Antibody Fv edits against an SCP2 domain-containing protein

Target, an SCP2 domain-containing protein from Gammaproteobacteria: MSEAFIAKVPERIWAGGRPARARQWEAEFNVASWVRVTGARGRVELRVCCLDERGEQAVVVDCAEVQGEGSALLSGVVKLRLSDSVEQIQVTLGLSDPSMRYVVEELYMQRRGMALDPQDKLISNY

Starting Fv: VH: QITLKESGPTLVKPTQTLTLTCTFSGFPSGTAGRGASWIRQPPGKALEWLASIISRNLNDYNPSLKSRLTVTKDTSKNQVVLTMTNMDPVDTATYYCAREKSNGFHYWGQGTLVTVSS VL: DIQMTQSPSSLSTSVGDRVTITCRASQDIYRSLAWYQQKPGKAPKLLIYDASSLHSGVASRFSGSGSGTDFTFTISSLQPEDVATYFCQQDGIRPTTFGQGTKLEIK

Folding the sequences together gives this model.
């Protein structure tokens, strides 16, 4: 499965909410993306990758089978273990066939337990 | 302690291809496979982001220059390599490699001046 | 691409003075803005990230504020070693772009 970079998650989405003096803590996120796919049928995976001092950890948000040209909504709740050593959080797509073409039409990532914010929409290609 | 250092030619003729190498060290043991970003600064002008390769060979390019740029990573050598085709005198600049965290480039190499002249 | 407009382009002031530099983004970038110091012949040094967060090891006289399109960088009491060019970087909308800089000198 090939991997495509979609976005770097802004620090405002995942930073903060650290319990006093905690070295590690958990946070939950609603993640959703509309993806238009062409070129081939196959499997599309929406992923969140956290880069920190221990390495790189990927969490699958959702997956879909696509039968050709069309849009897929990929959405789910992810739980990330955060620490002071987190350098980046990334959103990527897994594609089962490297000849698949895609356009990310929307990407939304919201930290659960916080008020909705227009800035939670990271990509809008209307 | 993370360090980055740029290496490559300092003089390139117009139309030639520039190849620059960023060598880095001091990574914590869990950050194998990390990469770097390439940023340039023409004399007296603003910085311009060129390309990044960060992890798992994921790469990203400045759209205005994408057709001329290739960035690759050699994890066994702790190196990131930038290739820029069809060099022109306007591409004369100091070229930096840097390591990005979320909202900024926290670590920079010293930079290398590349002059494009016939 | 997002245009970053800095003001002023240059500034000459006295040791101990308060210095204010502004950046304006051509579109709303929320708080995805960083400030750098660059001395001649040297690489940039990150001072402020996420509009107002002080980078590790940076003196407390440096600060940043703002959100949306208008951002401010402040040196509360100018020191001789602060002579440099200062510039901003937005990373809210791809591709990341930089301001042209403000040259800061001491009278």
């Amino acid at each position: 499965m090939s991997e495509a970079f979609i976005a770097k998650v802004p620090e405002r989405i995942w930073a903060g909410g650290r319990p006093a003096r905690a070295r590690q803590w958990e946070a939950e996120f609603n993640v959703a993306s509309w993806v238009r796919v062409t070129g081939a049928r196959g499997r599309v995976e929406l992923r969140v990758c956290c880069l920190d001092e221990r390495g790189e950890q990927a969490v699958v948000v959702d997956c879909a089978e696509v039968q050709g040209e069309g849009s897929a909504l990929l959405s789910g709740v992810v739980k990330l273990r955060l620490s002071d050593s987190v350098e980046q959080i990334q959103v990527t797509l897994g594609l089962s066939d490297p000849s698949m073409r895609y356009v990310v039409e929307e990407l939304y990532m919201q930290r659960r337990g916080m008020a909705l914010d227009p800035q939670d929409k990271l990509i809008s290609n209307y | 302690q993370i360090t980055l250092k740029e290496s490559g030619p300092t003089l390139v003729k117009p139309t030639q291809t520039l190849t620059l190498t960023c060598t880095f060290s001091g990574f914590p043991s869990g950050t194998a496979g990390r990469g770097a970003s390439w940023i340039r600064q023409p004399p007296g002008k603003a910085l311009e982001w060129l390309a990044s390769i960060i992890s798992r060979n994921l790469n990203d390019y400045n759209p205005s220059l994408k057709s001329r740029l290739t960035v690759t990573k050699d994890t066994s050598k702790n190196q990131v390599v930038l290739t820029m085709t069809n060099m022109d005198p306007v591409d004369t600049a100091t070229y930096y490699c840097a390591r990005e965290k979320s909202n900024g480039f926290h670590y920079w190499g010293q930079g290398t001046l590349v002059t494009v002249s016939s | 691409d997002i245009q970053m407009t800095q003001s002023p382009s240059s500034l000459s002031t006295s040791v101990g003075d308060r210095v204010t530099i502004t950046c304006r983004a051509s579109q709303d970038i929320y708080r995805s803005l960083a400030w750098y110091q660059q001395k001649p012949g040297k690489a940039p040094k990150l001072l402020i990230y996420d509009a107002s967060s002080l980078h590790s090891g940076v003196a407390s006289r440096f600060s940043g504020s703002g959100s949306g399109t208008d951002f401010t960088f402040t040196i509360s009491s100018l020191q001789p070693e602060d002579v440099a060019t200062y510039f901003c970087q937005q990373d809210g909308i791809r591709p990341t772009t930089f301001g042209q800089g403000t040259k800061l000198e001491i009278k």

Binder residues carry H: for the heavy chain or L: for the light chain, and target residues have no prefix. Numbering is sequential along each chain and follows no antibody scheme. Every structure and binding effect here is a computed estimate that experiments would have to confirm.

In the starting complex, CDR-H1 lay against Leu51 and an acidic patch formed by Asp52, Glu53, Glu56 and Glu87. CDR-H2 covered Glu3 and Phe5, while CDR-H3 reached Lys8, Glu11, Glu87 and Gln88. The light chain also met Lys8 and rested against Arg12 and Gln119. Each mutant was built on and compared with the reference, meaning the best design so far, initially the starting Fv.

1. H:D60V gave a much lower predicted affinity. In CDR-H2, H:Asp60 had rested against Phe5. Valine might seem a natural partner for an aromatic ring, but the mutant could not be placed reliably on the target. Aspartate's shape or polarity may have supported the loop, though the old contact alone did not explain the loss.

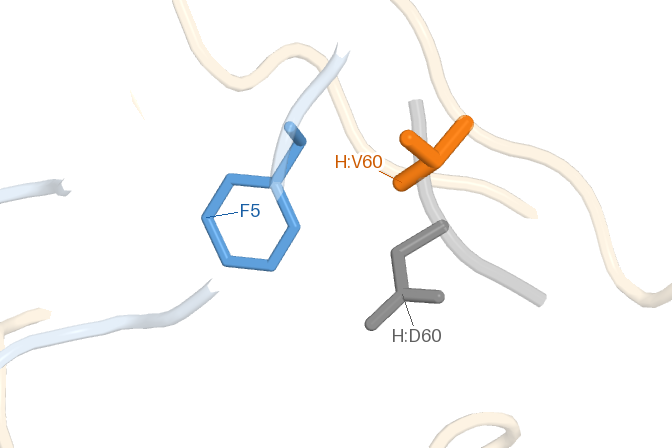
H:D60V beside Phe5, with the old side chain in gray, the new one in orange and the target's residues in blue. Here and below, any dashes link polar atoms that lie close in one sampled model; some don't hold up in repeat predictions, and the text doesn't count them.

2. H:R34P and L:S32K were made together, and the predicted effect was strongly negative. H:Arg34 in CDR-H1 had lain against Leu51, hydrogen-bonded to the Asp52 backbone and formed salt bridges with Glu56 and Glu87. L:Ser32 in CDR-L1 had no stable contact. The mutant's binding mode was uncertain. Proline removes the charge and constrains the backbone, making it a plausible cause, but the edits were not separated.

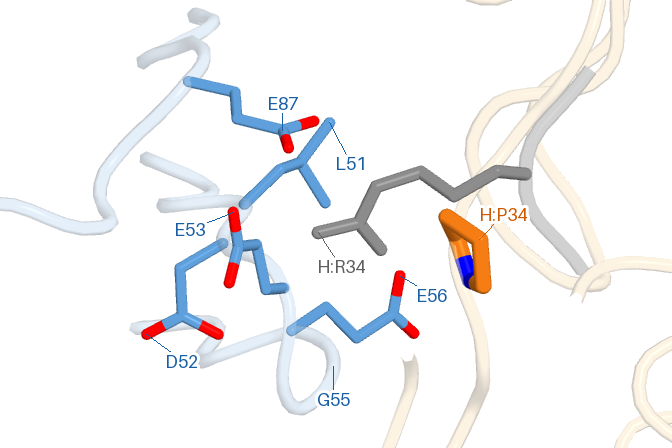
H:R34P with Leu51, Asp52, Glu56 and Glu87.

3. With H:T31H, predicted affinity was far lower. H:Thr31 in CDR-H1 had touched Glu53, and no dependable arrangement emerged for the histidine mutant. The larger ring may have fitted poorly where this loop approached the acidic patch.

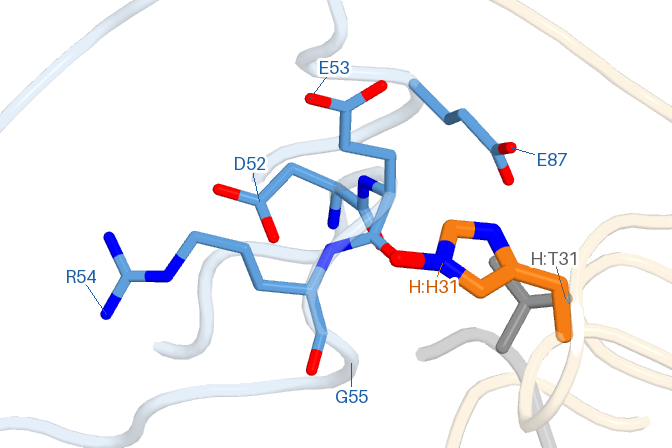
H:T31H near the Asp52 to Gly55 stretch and Glu87.

4. L:D91W had a large negative predicted effect. L:Asp91 in CDR-L3 had formed a salt bridge with Lys8, which tryptophan cannot do. Both the lost charge and the added bulk probably counted against the mutant, whose position on the target remained unresolved.

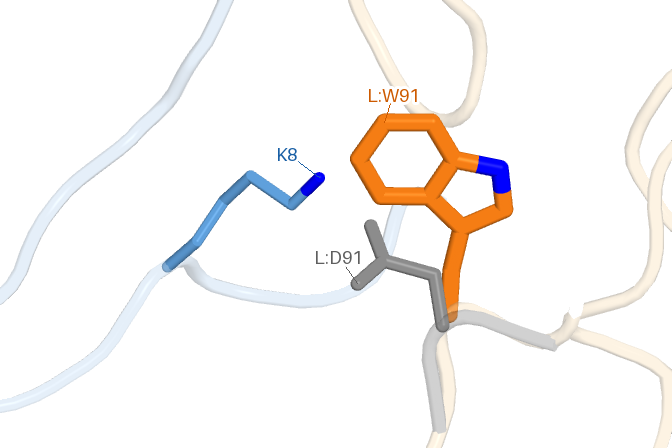
L:D91W beside Lys8, with the mutant laid onto the earlier design's pose.

5. H:E100D lowered predicted affinity. H:Glu100 in CDR-H3 had packed against Lys8 and paired with its charge, while its backbone hydrogen-bonded to Gln88. Aspartate keeps the charge on a side chain one methylene shorter. The changed reach may have been unhelpful in this loop sequence, but the modelled complex was too uncertain to tell. The starting Fv remained the reference.

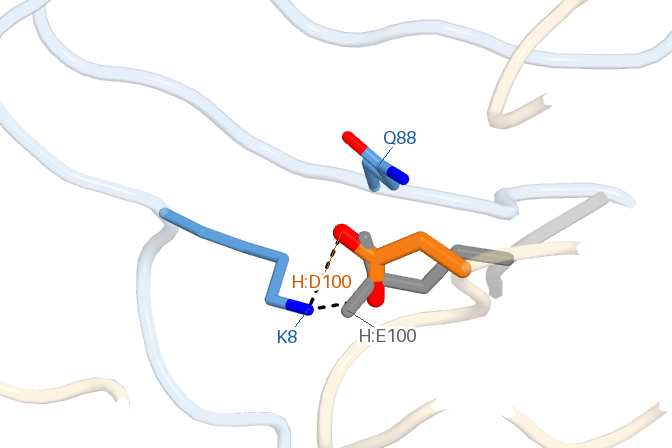
H:E100D with Lys8 and Gln88.

6. Combining H:E100D with H:N103D gave a higher predicted affinity, and this mutant became the reference. H:Asp100 kept the Lys8 salt bridge and hydrogen-bonded to Gln88. Further along CDR-H3, H:Asn103 had hydrogen-bonded to Glu11; H:Asp103 lay against that residue and bonded to its backbone, despite their like charges.

Elsewhere, H:Pro28 met Glu53, H:Thr31 met Asp52 and Glu87, and L:Asp50 no longer sat close to the like-charged Glu11. The bond from H:Arg34 to Asp52 and the contact of L:Tyr30 with Arg12 were lost. Comparison with mutant 5 showed that H:N103D helped when H:Asp100 was present, perhaps by reseating the loop.

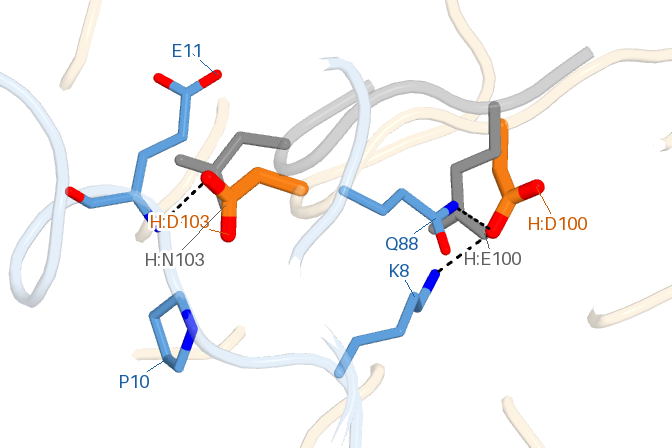
H:E100D and H:N103D among Lys8, Pro10, Glu11 and Gln88.

7. The predicted effect of H:S102V was strongly negative. H:Ser102 in CDR-H3 had only grazed Lys8, Val9, Glu11, Trp14, Glu87 and Gln88, and the mutant found no reliable fit. Those light contacts suggested a confined, partly polar space, suited to a small hydroxyl group and easily crowded by branched valine.

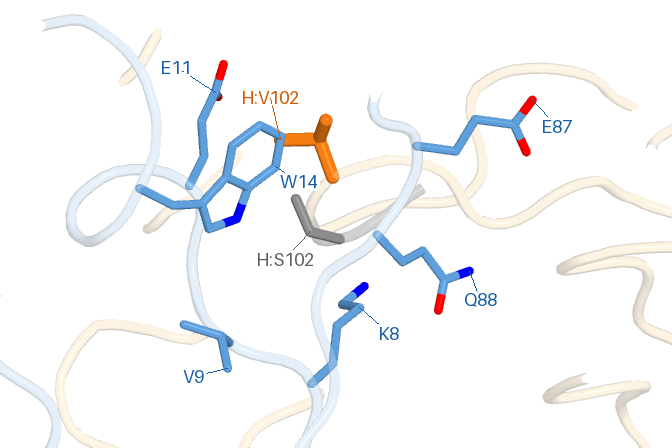
H:S102V with Lys8, Val9, Glu11, Trp14, Glu87 and Gln88.

8. H:G30S together with the reversion H:D100E lowered predicted affinity. In CDR-H1, H:Gly30 had made a backbone-to-backbone hydrogen bond with Glu53; serine also bonded to that backbone and touched Arg54. H:Glu100 kept the links to Lys8 and Gln88 and added packing against Lys8. H:Arg34 gained bonds to the Asp52 and Gly55 backbones, H:Thr31 traded Asp52 and Glu87 for Glu53, and H:Pro28 left Glu53. These mixed changes did not explain the decline, and neither edit could be singled out.

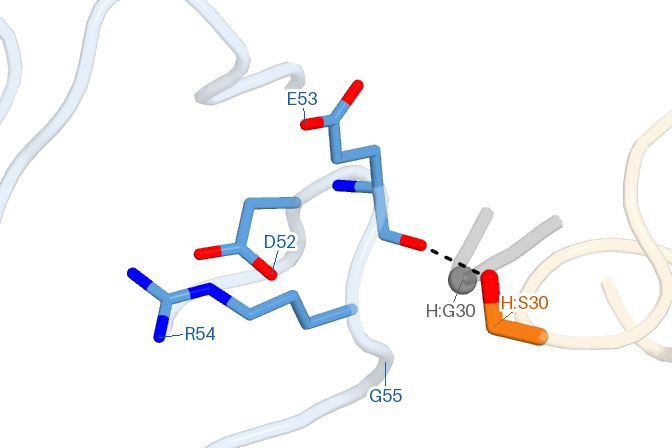
H:G30S beside Asp52, Glu53, Arg54 and Gly55.

9. Predicted affinity was much lower for H:D100T. H:Asp100 had held Lys8 through a salt bridge and Gln88 through a hydrogen bond, whereas the threonine's contacts could not be assigned with confidence. Threonine can hydrogen-bond but is neutral and branched, so the result suggested that this position needed an acid facing Lys8.

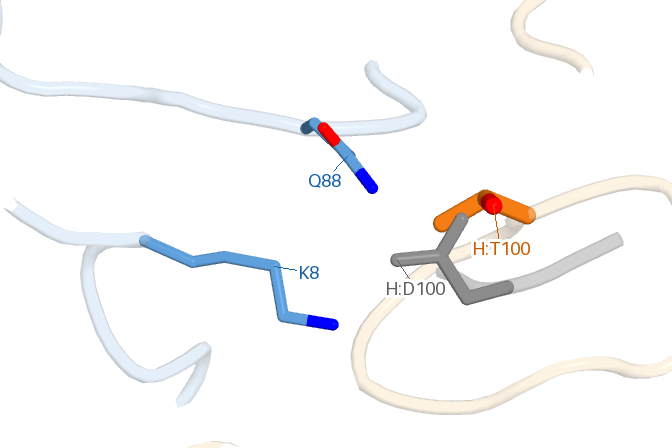
H:D100T with Lys8 and Gln88.

10. H:R34L had a negative predicted effect. In the reference, H:Arg34 lay on Leu51 and formed a salt bridge with Glu87. Leucine kept no lasting contact, even with the hydrophobic Leu51. H:Asp100 also lost its bond to Gln88, although H:Ser102 gained contact with Glu11 and L:Tyr30 with Ser124. Hydrophobicity apparently could not replace arginine's reach and charge.

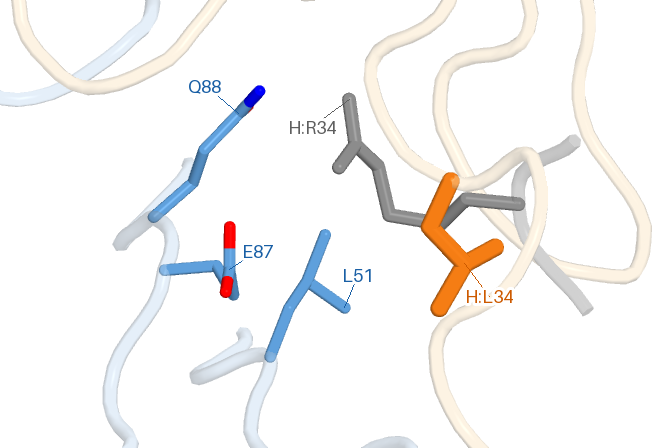
H:R34L near Leu51, Glu87 and Gln88.

11. The charge reversal H:R56E left predicted affinity far lower. H:Arg56 in CDR-H2 had bonded to Glu56 through its own backbone, a bond that glutamate could in principle retain. Yet the mutant had no well-defined placement. Repulsion was a likely reason, since the edit put an acid beside Glu56.

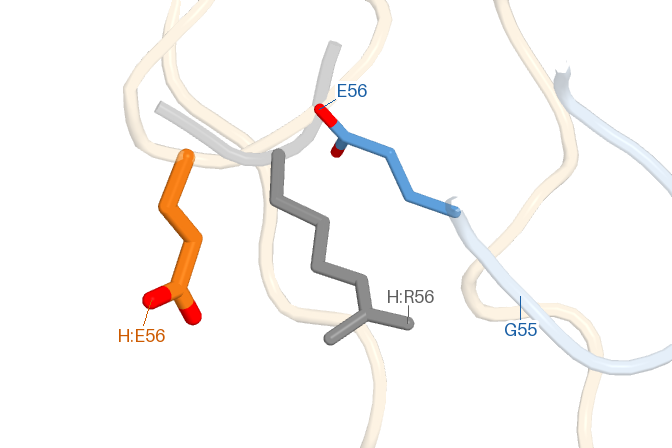
H:R56E beside Gly55 and Glu56.

12. With H:G35L, predicted affinity was far higher, and the edit was carried into the reference. H:Gly35 in CDR-H1 had made no consistent contact, while leucine packed against Leu51, Glu87 and Gln88. It probably filled vacant space, burying its nonpolar surface against Leu51 and the methylene groups of the polar residues. Neighbouring H:Arg34 regained its bond to the Asp52 backbone. The gain came even though H:Pro28 parted from Glu53, and H:Thr31 from Asp52 and Glu87.

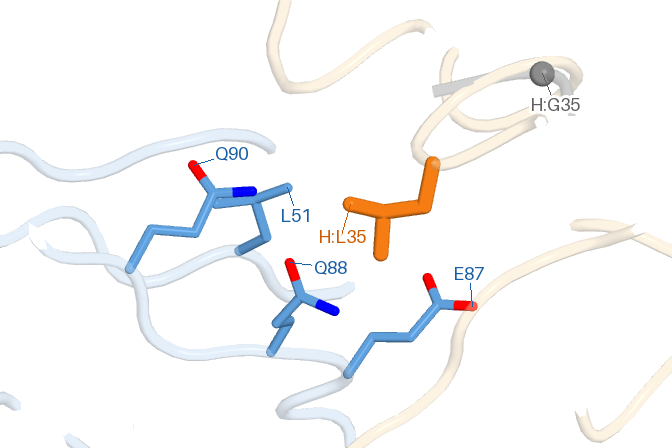
H:G35L with Leu51, Glu87, Gln88 and Gln90, the old binder laid onto the new pose.

13. H:K101R left predicted affinity essentially unchanged, and the reference was kept. Lysine and arginine at this CDR-H3 position both rested against Glu87, and L:Tyr30 picked up a contact with Leu122. Either long, basic side chain seemed able to serve here.

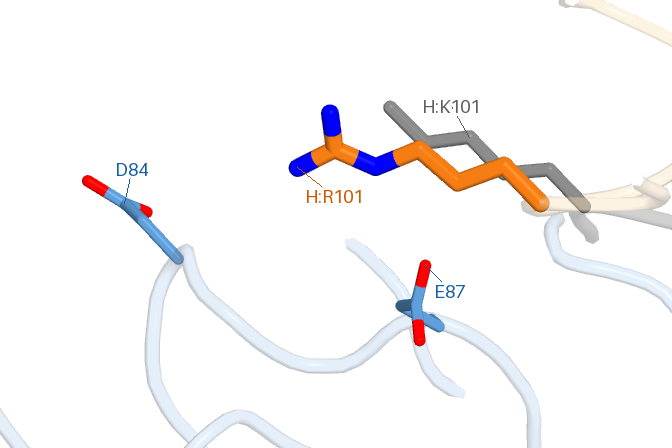
H:K101R near Asp84 and Glu87.

14. For H:R34A, the predicted effect was large and negative. H:Arg34 had packed against Leu51 and Asp52, bonded to the Asp52 and Gly55 backbones and paired with Glu87. Alanine did none of this. H:Leu35 also lost contact with Glu87 and Gln88, and a new backbone bond from H:Asp100 to Gln88 did not compensate. Besides making its own contacts, the arginine may have held the adjacent leucine in place.

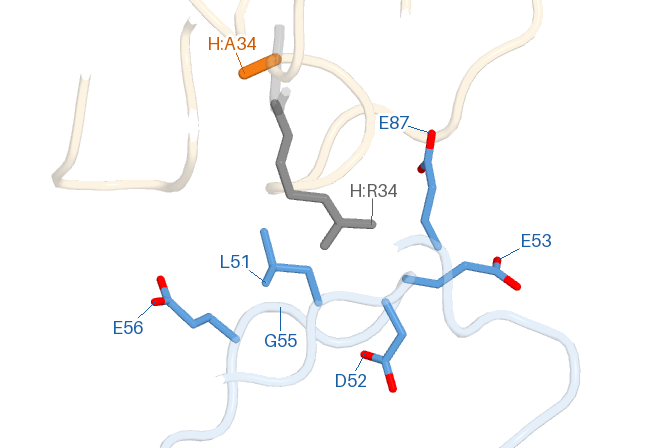
H:R34A with Leu51, Asp52, Gly55 and Glu87.

15. L:G92N was about neutral in its predicted effect and was not retained. L:Gly92 in CDR-L3 had just brushed Ile123, and asparagine made similarly faint contact with Ile123 and Ser124. L:Tyr30 lost its packing against Lys121. Position L:92 appeared to lie at the rim, where the added side chain had room but little to grip.

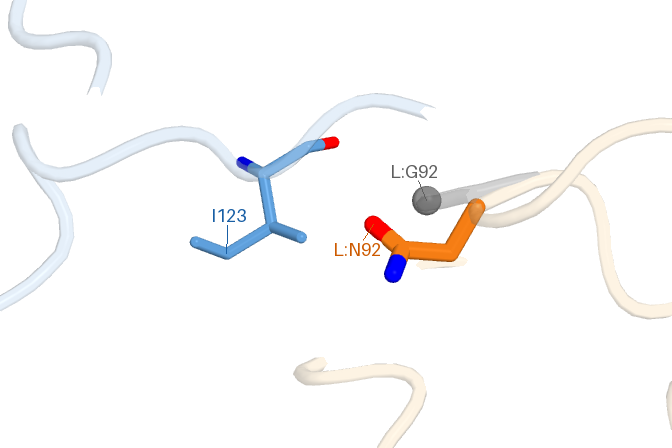
L:G92N beside Ile123.

16. L:Y30I had a positive predicted effect, making this mutant the reference. L:Tyr30 in CDR-L1 had hydrogen-bonded to the Pro118 and Gln119 backbones and lain against Gln119 and Lys121. Isoleucine gave up those bonds and packed against Gln119 and Leu122. L:Arg31 gained packing with Arg12, as did L:Asp91 with Lys8. The smaller aliphatic side chain may have suited Leu122 and let the light chain settle closer.

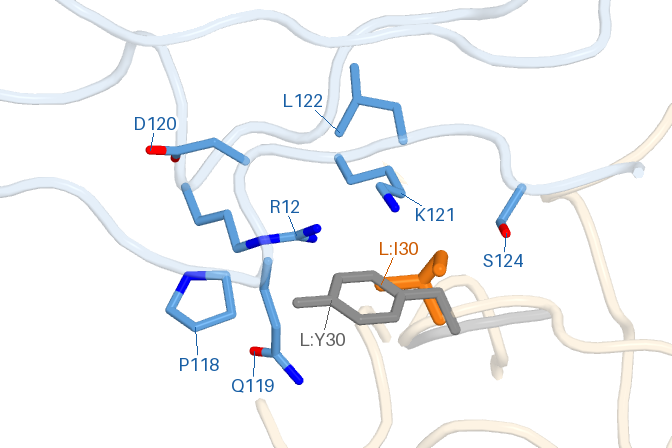
L:Y30I with Arg12, the Pro118 to Leu122 stretch and Ser124.

The best design overall was mutant 16, carrying H:G35L, H:E100D, H:N103D and L:Y30I. Its predicted affinity was far higher than that of the starting Fv, and its interface was modelled with confidence.

Final Fv: VH: QITLKESGPTLVKPTQTLTLTCTFSGFPSGTAGRLASWIRQPPGKALEWLASIISRNLNDYNPSLKSRLTVTKDTSKNQVVLTMTNMDPVDTATYYCARDKSDGFHYWGQGTLVTVSS VL: DIQMTQSPSSLSTSVGDRVTITCRASQDIIRSLAWYQQKPGKAPKLLIYDASSLHSGVASRFSGSGSGTDFTFTISSLQPEDVATYFCQQDGIRPTTFGQGTKLEIK

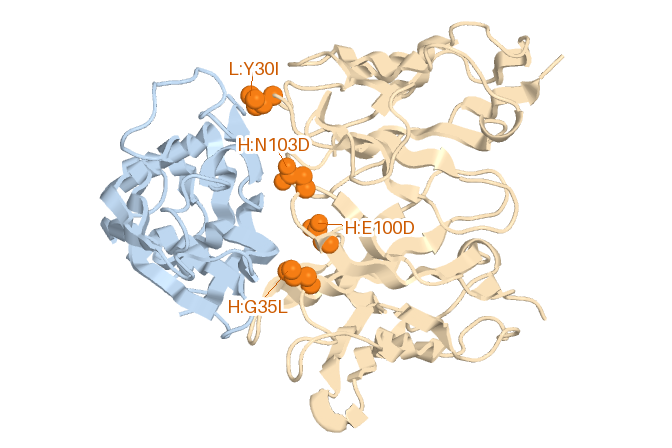
The whole final complex, with the target in pale blue, the binder in pale orange and the side chains that differ from the start as orange spheres.

Around Leu51 and Glu87, the predictions favored a long cation next to a hydrophobic side chain: H:Arg34 for the salt bridge and backbone bonding, and H:Leu35 for packing. At Lys8 they favored acids from both chains, at H:100 and L:91. Aspartate at H:100 came out ahead only alongside H:Asp103, which bonded to the Glu11 backbone, so the two are best treated as a pair. Between them, H:101 accepted lysine or arginine, while H:102 favored the small, polar serine. Near Gln119 and Leu122, aliphatic isoleucine at L:30 was preferred to tyrosine.

The predictions argued against replacing H:Arg34, removing either acid facing Lys8, or placing an acid at H:56 beside Glu56. They also disfavored valine at H:60 or H:102 and histidine at H:31, where the original small, polar residues fared much better despite their modest contacts.